# Mutating a minibinder against an SDR family oxidoreductase

The target was an SDR family NAD(P)-dependent oxidoreductase from Actinomycetota.

Target sequence: MSLSHSDKTALITGATSGIGLYTARELVSAGWRVVGTARTPSQADGLLRDVPGVEVLVADFTEPESASLLISQTLDLLGQAPYALVNNAGFAAPGAIEDVESAYAAEQVRVNLFIPAELIRGFLPSMRSRGSGRIVNISSVSGRVAAPFLGWYSASKFALEALSDALRVELTGSGIHVSLVEPASFSSNIWSKAGTQLPTTGPHQKIYKKAARLVHAEYPEPTPVARVIRDAIESDSPRTRYLVGKGTGAIPYVRLLPAKMIDSFVAITFGLKRPPLLMRLLTKRSTRG

Starting minibinder: MAEFKKKTFPLTDGVTATLFFKKRAPGKSMEDNLASVTFKNPDGRLLGSSQGPSTASAKMISDTDDEVIYSFDFKGETMELTLTREEYDA

Predicted complex (target, then binder):
């Protein structure tokens, strides 16, 4: 059943940059009433300039009660739950498990997992009463395959995957659909922030030094992700998962391999283990251009 | 479970303000109670908002047996909102 124009409402968390910003643009241009969140008043002013027609609420999810307040403000503003909830706000704290402070790891889990869960809990009664809705949870390839030096981030995204799967089954027959969007890339802002917070001594310092030099790497293009999010919202039959990015076709099958095989490949890729002799010989022959 | 009481008041030019109050905790000051103010056009679209007392443009400037008065800044103008004691306590 097609949505009327007045029923096309979306709440996007973390809408001031990257995927959130491009999603806000995509939906506003498609005639959606979009409410985006910004962490600070200054960022809210920026979002208003960047996306004419967007409405902006300030929400810093590191603050207590911020999700509860956002739920109340959104229900007041829209008169009901948004048709679409896009849980995009989040951050990564890269570093070895032993190098990420417990309080910072806990904050990462709270923002990436518990805040989405709280927003879902707050809007579900209204979505159920309406008999319609879209919940789009922005996960990551790191929520499907864990990588070293992203273990806490991966843990938060794996948990979001499990929560989303459980929720989707619970909503059977409700008219409310849950989709996971799994981008292949991470923002260079993640590594830029990590570069200033990573230890300069210890067993991982060489890898951290190398990672800090990659801080200037090009950002992944957010436009394909924004288009996938729009499809998840507008489609009559949205997919349960959208894997987005080059080279992601194998990701659903990786965990079919024995863990030791995966570990060896990942360790070689990250320079923790030497490649087999044959691979070294092939690499040596292929060099020089 | 953290619900907010809200109160909506007309301002000039058909703009409305909605004040979001935290549930009062024992020992909390009255200023800690206001969490946010939102401002809406006559058509119901959001003009802007302020965060609560730690970052808000809104300040309680009077608290008497008869009334509570808030002062807040909106678009460069200082405005006052007067609530009767009954309205504030409700």
């Amino acid at each position: 059943m097609s949505l009327s124009h007045s029923d096309k409402t979306a709440l996007i968390t973390g809408a001031t940059s990257g995927i959130g910003l491009y999603t806000a643009r995509e939906l506003v241009s498609a005639g959606w009433r979009v409410v985006g969140t910004a962490r600070t008043p200054s960022q809210a002013d920026g979002l208003l300039r960047d996306v004419p027609g967007v409405e902006v609420l300030v929400a810093d999810f590191t603050e207590p009660e911020s999700a509860s307040l956002l739920i109340s403000q959104t229900l007041d503003l829209l008169g009901q739950a948004p048709y679409a909830l896009v849980n995009n706000a989040g951050f990564a704290a890269p570093g070895a498990i032993e190098d990420v402070e417990s309080a910072y790891a806990a904050e990462q889990v709270r923002v990436n997992l518990f805040i989405p869960a709280e927003l879902i809990r707050g809007f579900l009664p209204s979505m159920r009463s309406r008999g319609s809705g879209r919940i789009v949870n922005i996960s990551s390839v790191s929520g499907r395959v864990a990588a070293p030096f992203l273990g806490w981030y991966s843990a938060s995204k794996f948990a979001l995957e499990a929560l989303s799967d459980a929720l989707r089954v619970e909503l059977t027959g409700s008219g409310i659909h849950v989709s996971l969007v799994e981008p292949a890339s991470f923002s260079s802002n993640i590594w830029s922030k990590a570069g200033t917070q990573l230890p300069t001594t210890g067993p991982h310092q060489k890898i951290y030094k190398k990672a800090a030099r990659l801080v200037h790497a090009e950002y992944p293009e957010p436009t394909p992700v924004a288009r996938v999010i729009r499809d998840a919202i507008e489609s009559d039959s949205p997919r349960t998962r959208y894997l987005v990015g080059k080279g992601t076709g194998a990701i659903p099958y990786v965990r079919l391999l024995p863990a030791k095989m995966i570990d060896s490949f990942v360790a070689i890729t990250f320079g923790l283990k030497r490649p087999p002799l044959l691979m070294r010989l092939l690499t040596k022959r292929s060099t020089r251009g | 479970m953290a619900e907010f009481k809200k109160k909506t008041f007309p301002l000039t030019d058909g703009v409305t303000a909605t004040l979001f109050f935290k549930k009062r905790a024992p020992g909390k000051s009255m200023e800690d109670n206001l969490a946010s103010v939102t401002f809406k056009n006559p058509d119901g679209r959001l003009l802007g908002s302020s965060q609560g007392p730690s970052t808000a443009s809104a300040k309680m400037i009077s608290d008497t047996d008869d009334e509570v008065i808030y002062s807040f800044d909106f678009k460069g103008e200082t405005m006052e909102l007067t609530l009767t004691r009954e309205e504030y306590d409700a």

All structures and outcomes here were computed rather than measured, so every statement about binding is a prediction drawn from a modeled interface.

## L46→R

The first variant, L46→R, was computed to be strongly unfavorable against the starting design, which stayed on as the reference, the best design so far. From a binder loop, L46 rested against the target's E55, L57 and L77, and its backbone formed a hydrogen bond with E55. Arginine kept that bond and added one to the backbone of target V56, but it lost touch with L57. A long, charged side chain was probably a poor substitute for a compact hydrocarbon beside the target's leucines.

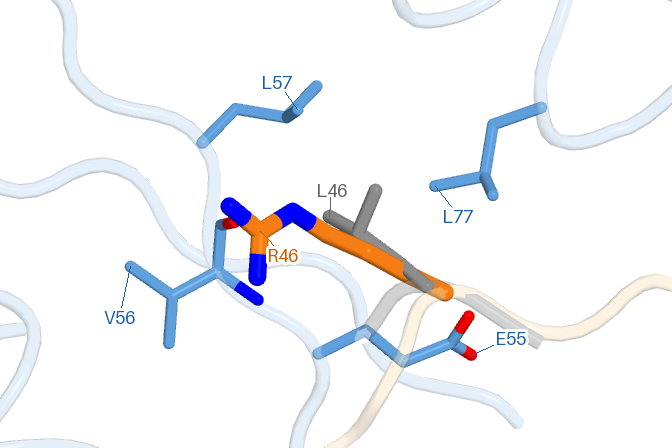
Binder L46→R with target E55, V56, L57 and L77; in the close-ups, the old side chain is gray, the new one orange and the target's residues blue. Throughout, dashed lines are the polar contacts of just the one model drawn; the discussion ignores those that don't recur across predictions.

## K40→E

Reversing a charge on the binder's third strand with K40→E was computed to be unfavorable. The lysine had formed a salt bridge with target D76 while leaning on L77. Glutamate still reached L77, but it put a negative charge next to the negative D76. Trading attraction for repulsion was the likely cost, and K40 stayed.

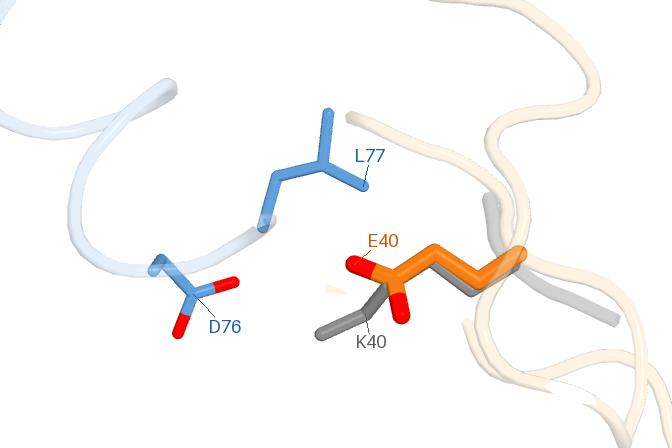
Binder K40→E beside target D76 and L77.

## T38→L

T38→L, on the same strand, was computed to be neutral and was not kept. Threonine lay against target Q73, and so did leucine. The larger, more hydrophobic side chain found no new partner, which suggested that this spot had some room to spare but little to reward extra bulk.

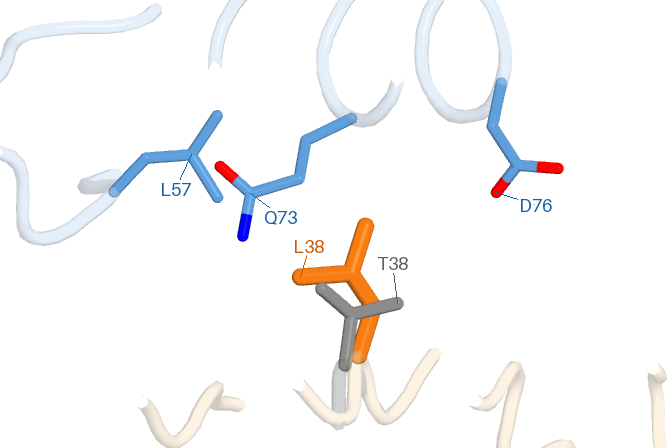
Binder T38→L with target L57, Q73 and D76.

## F20→V

The variant carrying F20→V was computed to be highly unfavorable. From the binder's second strand, the phenylalanine ring spread across L69, S72, Q73 and D76, all on one face of a target helix. Valine reached only L69. A broad ring can cover neighboring turns of a helix, including the carbon portions of polar residues, and the short valine presumably left much of that surface bare.

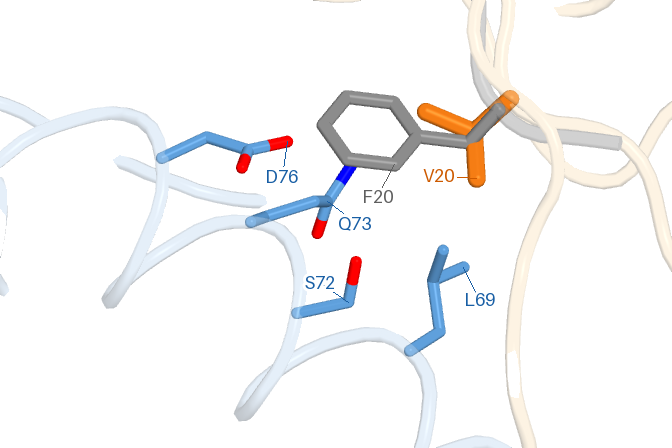
Binder F20→V with target L69, S72, Q73 and D76.

## A2→P

Near the binder's N terminus, A2→P was computed to make essentially no difference. Alanine had sat against target E65, whereas proline had no consistent partner on the target. That contact appeared to be dispensable, but with nothing gained, the reference kept its alanine.

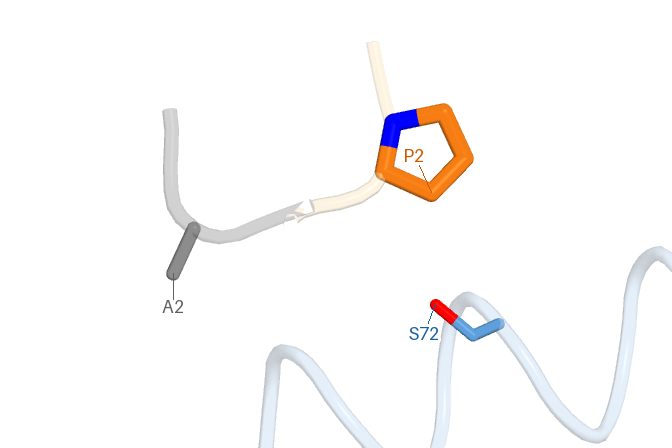
Binder A2→P near target S72, with the old binder laid onto the new pose.

## F20→L

Putting leucine on the second strand, F20→L, was computed to be unfavorable, though less severely than valine. Leucine held on to target L69 and S72 but fell short of Q73 and D76. Binder K40 picked up a hydrogen bond to the backbone of D76, which evidently did not make up the difference. The order of phenylalanine, leucine and valine matched how much of the helix each covered, and F20 remained.

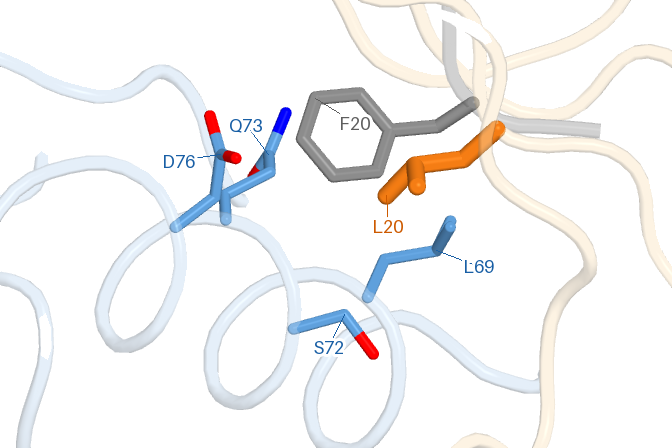
Binder F20→L with target L69, S72, Q73 and D76.

## T55→N

T55→N, on the binder's fourth strand, was computed to be favorable, and this variant became the reference. Threonine had made no lasting contact with the target, and asparagine only grazed target P41. The larger changes came nearby: binder S49 settled against target V56, while binder S50 met L57 and formed a hydrogen bond to the backbone of V58.

Asparagine lacks threonine's branching next to the backbone and can adopt a wider range of conformations. It may therefore have helped indirectly, by letting this stretch of the binder lie closer to the target strand that carries V56, L57 and V58.

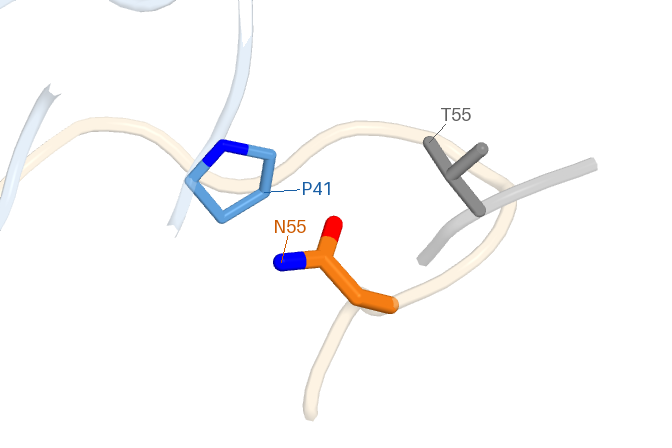
Binder T55→N near target P41.

## L46→V

Against the new reference, L46→V was computed to be strongly unfavorable. Valine preserved the backbone hydrogen bond to target E55 and the contacts with E55 and L77, but it did not reach L57. The recently gained contacts of binder S49 and S50 with the target strand also vanished.

Other contacts appeared, with binder M1 on target I71, A2 on E65 and Q51 on V58, yet they did not rescue the variant. Since valine is also hydrophobic, the result suggested that leucine's length and shape mattered as well as its greasiness.

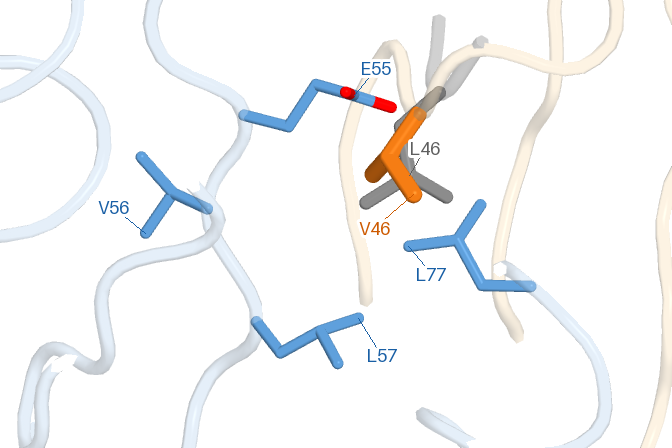
Binder L46→V with target E55, V56, L57 and L77.

## K40→R

The conservative mutation K40→R was computed to be neutral, so lysine stayed. Arginine maintained the salt bridge to target D76 and the contact with L77, and it added a hydrogen bond to the D76 backbone. Taken with the glutamate variant, this implied that the positive charge was the useful feature here and that either basic residue could supply it.

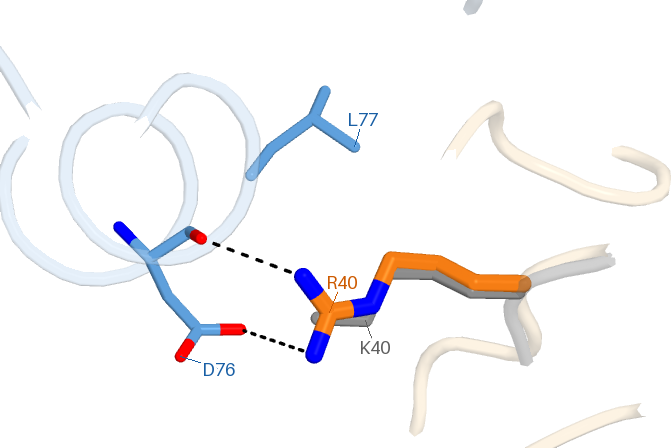
Binder K40→R beside target D76 and L77.

## T18→Y

On the binder's second strand, T18→Y was computed to be unfavorable and was dropped. Threonine only brushed target D76, and the much larger tyrosine did no more than that. The contacts did not explain the decline, although they showed that the added ring found no new surface to cover.

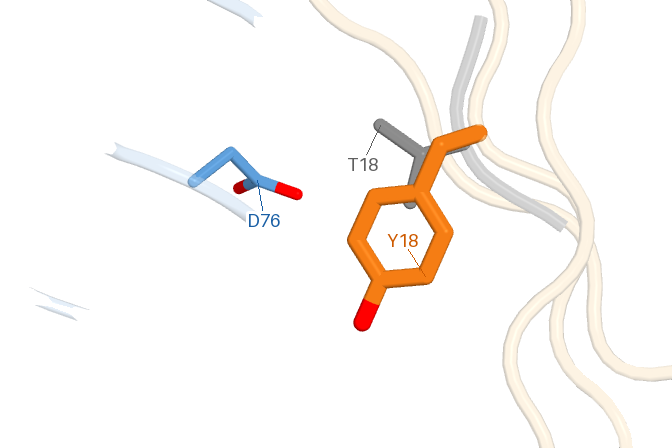
Binder T18→Y near target D76.

## L46→R in the N55 background

Made in the reference that now carried N55, L46→R was computed to be strongly unfavorable once again. This time arginine retained all of leucine's partners, target E55, L57 and L77, and still added its hydrogen bond to the V56 backbone. Binder S49 and S50, however, lost their hold on V56, L57 and V58.

A missing contact between position 46 and L57 thus could not be the whole explanation for this position's sensitivity. A reading that fit both arginine and valine was that leucine filled the hydrophobic patch particularly well, and that a mismatch in charge or shape could also unsettle the adjoining loop.

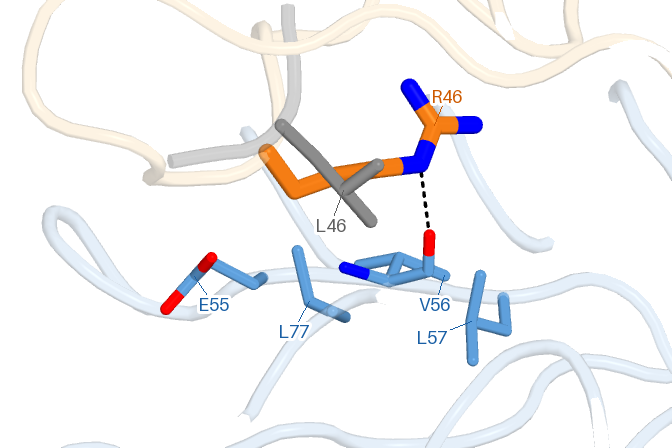
Binder L46→R in the N55 background, with target E55, V56, L57 and L77.

## G48→T

The binder loop mutation G48→T was computed to be favorable, and it joined N55 in the reference. Little happened at the site itself: glycine had skimmed target L48 and V56, and threonine skimmed only L48. Farther away, the backbone of binder A2 gained a hydrogen bond to target S68, and binder K22 came to rest against E65 and formed a salt bridge with it. In exchange, binder A35 left target L69, S49 left V56 and S50 left L57.

Replacing glycine restricts a loop's freedom. That may have shifted how the whole binder sat, to the benefit of its contacts around E65 and S68, though this remained an inference.

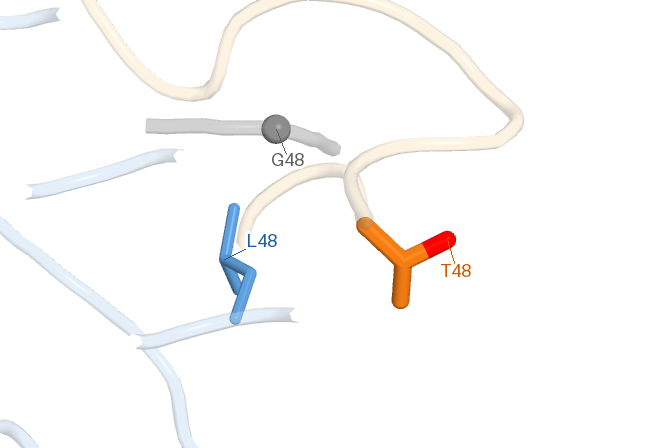
Binder G48→T near target L48.

## D43→K

Another charge reversal, D43→K, was computed to be highly unfavorable against the updated reference. Neither side chain engaged the target from this binder loop, so no direct contact accounted for the result. Elsewhere, the hydrogen bond from binder A2 to target S68 disappeared, as did F4's contact with E65 and K22's salt bridge to it. Binder F4 gained S72, and A35 returned to L69.

Aspartate often stabilizes tight turns by accepting hydrogen bonds from the nearby backbone. D43 may have played that role for the loop carrying binder G44, R45 and L46, and it was retained.

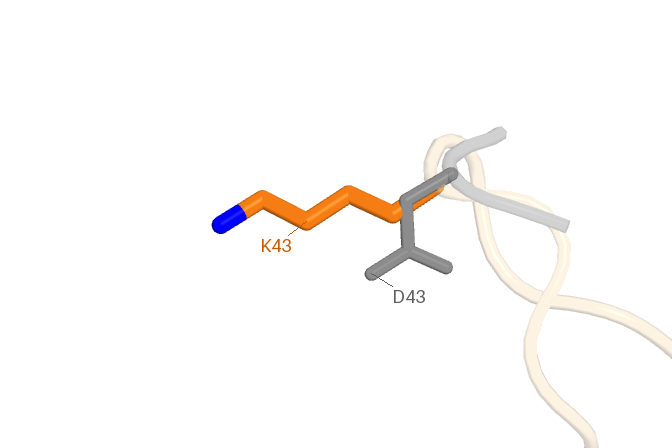
Binder D43→K, with no target residue close enough to be drawn.

## S49→I

S49→I was computed to be unfavorable, leaving the reference unchanged. From its binder loop, serine had rested only on target L48. Isoleucine nestled among target P41, A44, L48, V56 and V58, and binder N55 also came up against P41.

Locally, this looked like a good match between a hydrophobic side chain and a hydrophobic surface. But binder L34 lost target E65 and L69, and binder S54 lost its hydrogen bond to the V56 backbone. Making room for isoleucine may have displaced the binder enough to cost more than the new packing was worth.

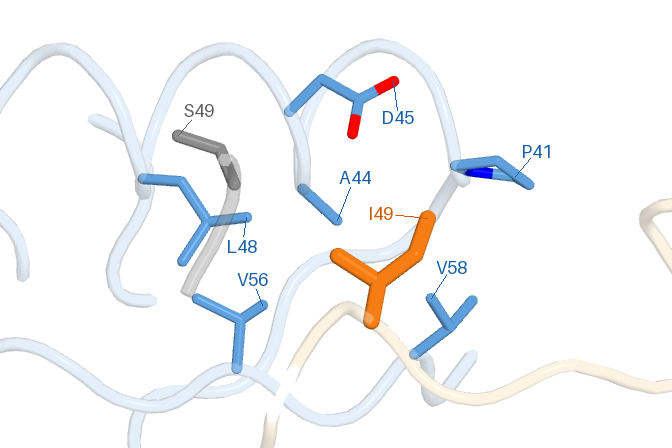
Binder S49→I with target P41, A44, D45, L48, V56 and V58, the old binder laid onto the new pose.

## T12→E

Adding a negative charge to the binder's first strand with T12→E was computed to be neutral. Neither threonine nor glutamate made a persistent contact with the target, as would be expected for a position outside the interface. The mutation was not carried forward.

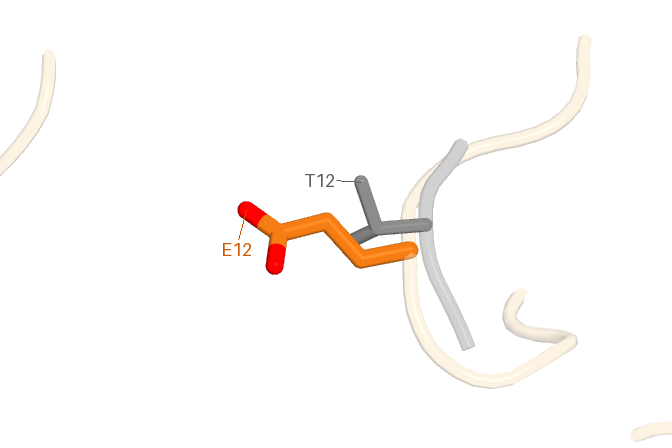
Binder T12→E, with no target residue near enough to be shown.

## R45→V

For R45→V, the computed effect was strongly unfavorable. In the binder loop just before L46, arginine had lain against target R33 and E55 and formed a salt bridge with E55. Valine kept only a packing contact with E55. Binder A2 also lost its hydrogen bond to target S68, and F4 and K22 lost their packing against E65, while F4 gained S72.

The mutation did remove a positive charge from beside the positive R33. Any relief from that repulsion was apparently outweighed by the loss of the salt bridge and of arginine's long reach.

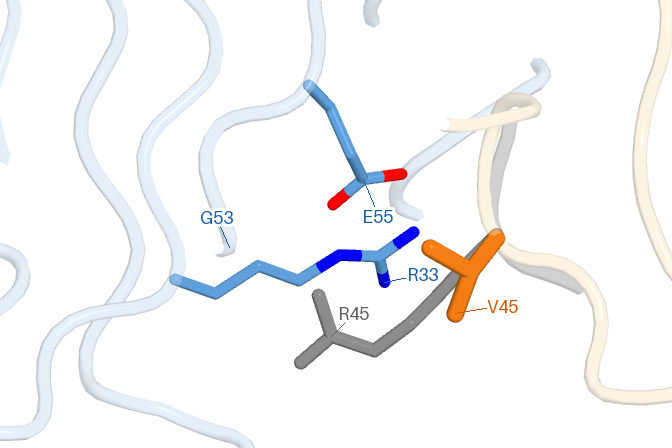
Binder R45→V with target R33, G53 and E55.

## The final design

The best design overall carried T55→N and G48→T. It was computed to be far more favorable than the starting design, and its interface was predicted with confidence.

Final minibinder: MAEFKKKTFPLTDGVTATLFFKKRAPGKSMEDNLASVTFKNPDGRLLTSSQGPSNASAKMISDTDDEVIYSFDFKGETMELTLTREEYDA

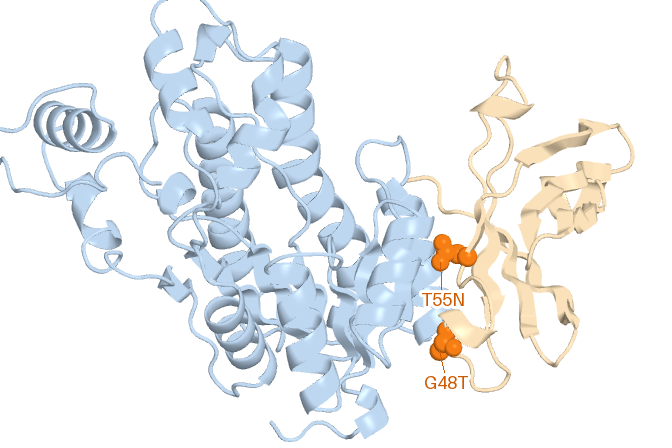
The whole final complex, with the target in pale blue, the binder in pale orange and the side chains that differ from the start as orange spheres.

## What this target wants from a binder

Along the target helix running from S68 to L77, the predictions favored a broad aromatic ring at binder position 20, covering L69, S72, Q73 and D76. They also favored a positive charge at position 40, either lysine or arginine, facing D76. Binder F4, K6, K22, L34 and S36 extended this face of the modeled interface, with K6 pairing with target D76 and K22 with E65, although none was mutated.

At the neighboring target strand, the predictions favored arginine at binder position 45 for its salt bridge to E55, and leucine at 46 against L57 and L77. Aspartate at 43, threonine at 48 and the small serine at 49 were preferred, probably for how they shaped or seated the loop. Asparagine was preferred at 55, where in the final model it lay against target L57 and V58 and formed hydrogen bonds to the backbone of V56 and V58. Binder positions 2, 12 and 38 tolerated the substitutions tried.

The changes to avoid, according to these predictions, were smaller aliphatic residues at binder position 20, a negative charge facing target D76, lysine at 43, valine at 45, and arginine or valine at 46. Extra bulk at 18 or 49 was also disfavored, even when, as with isoleucine at 49, it touched more of the target.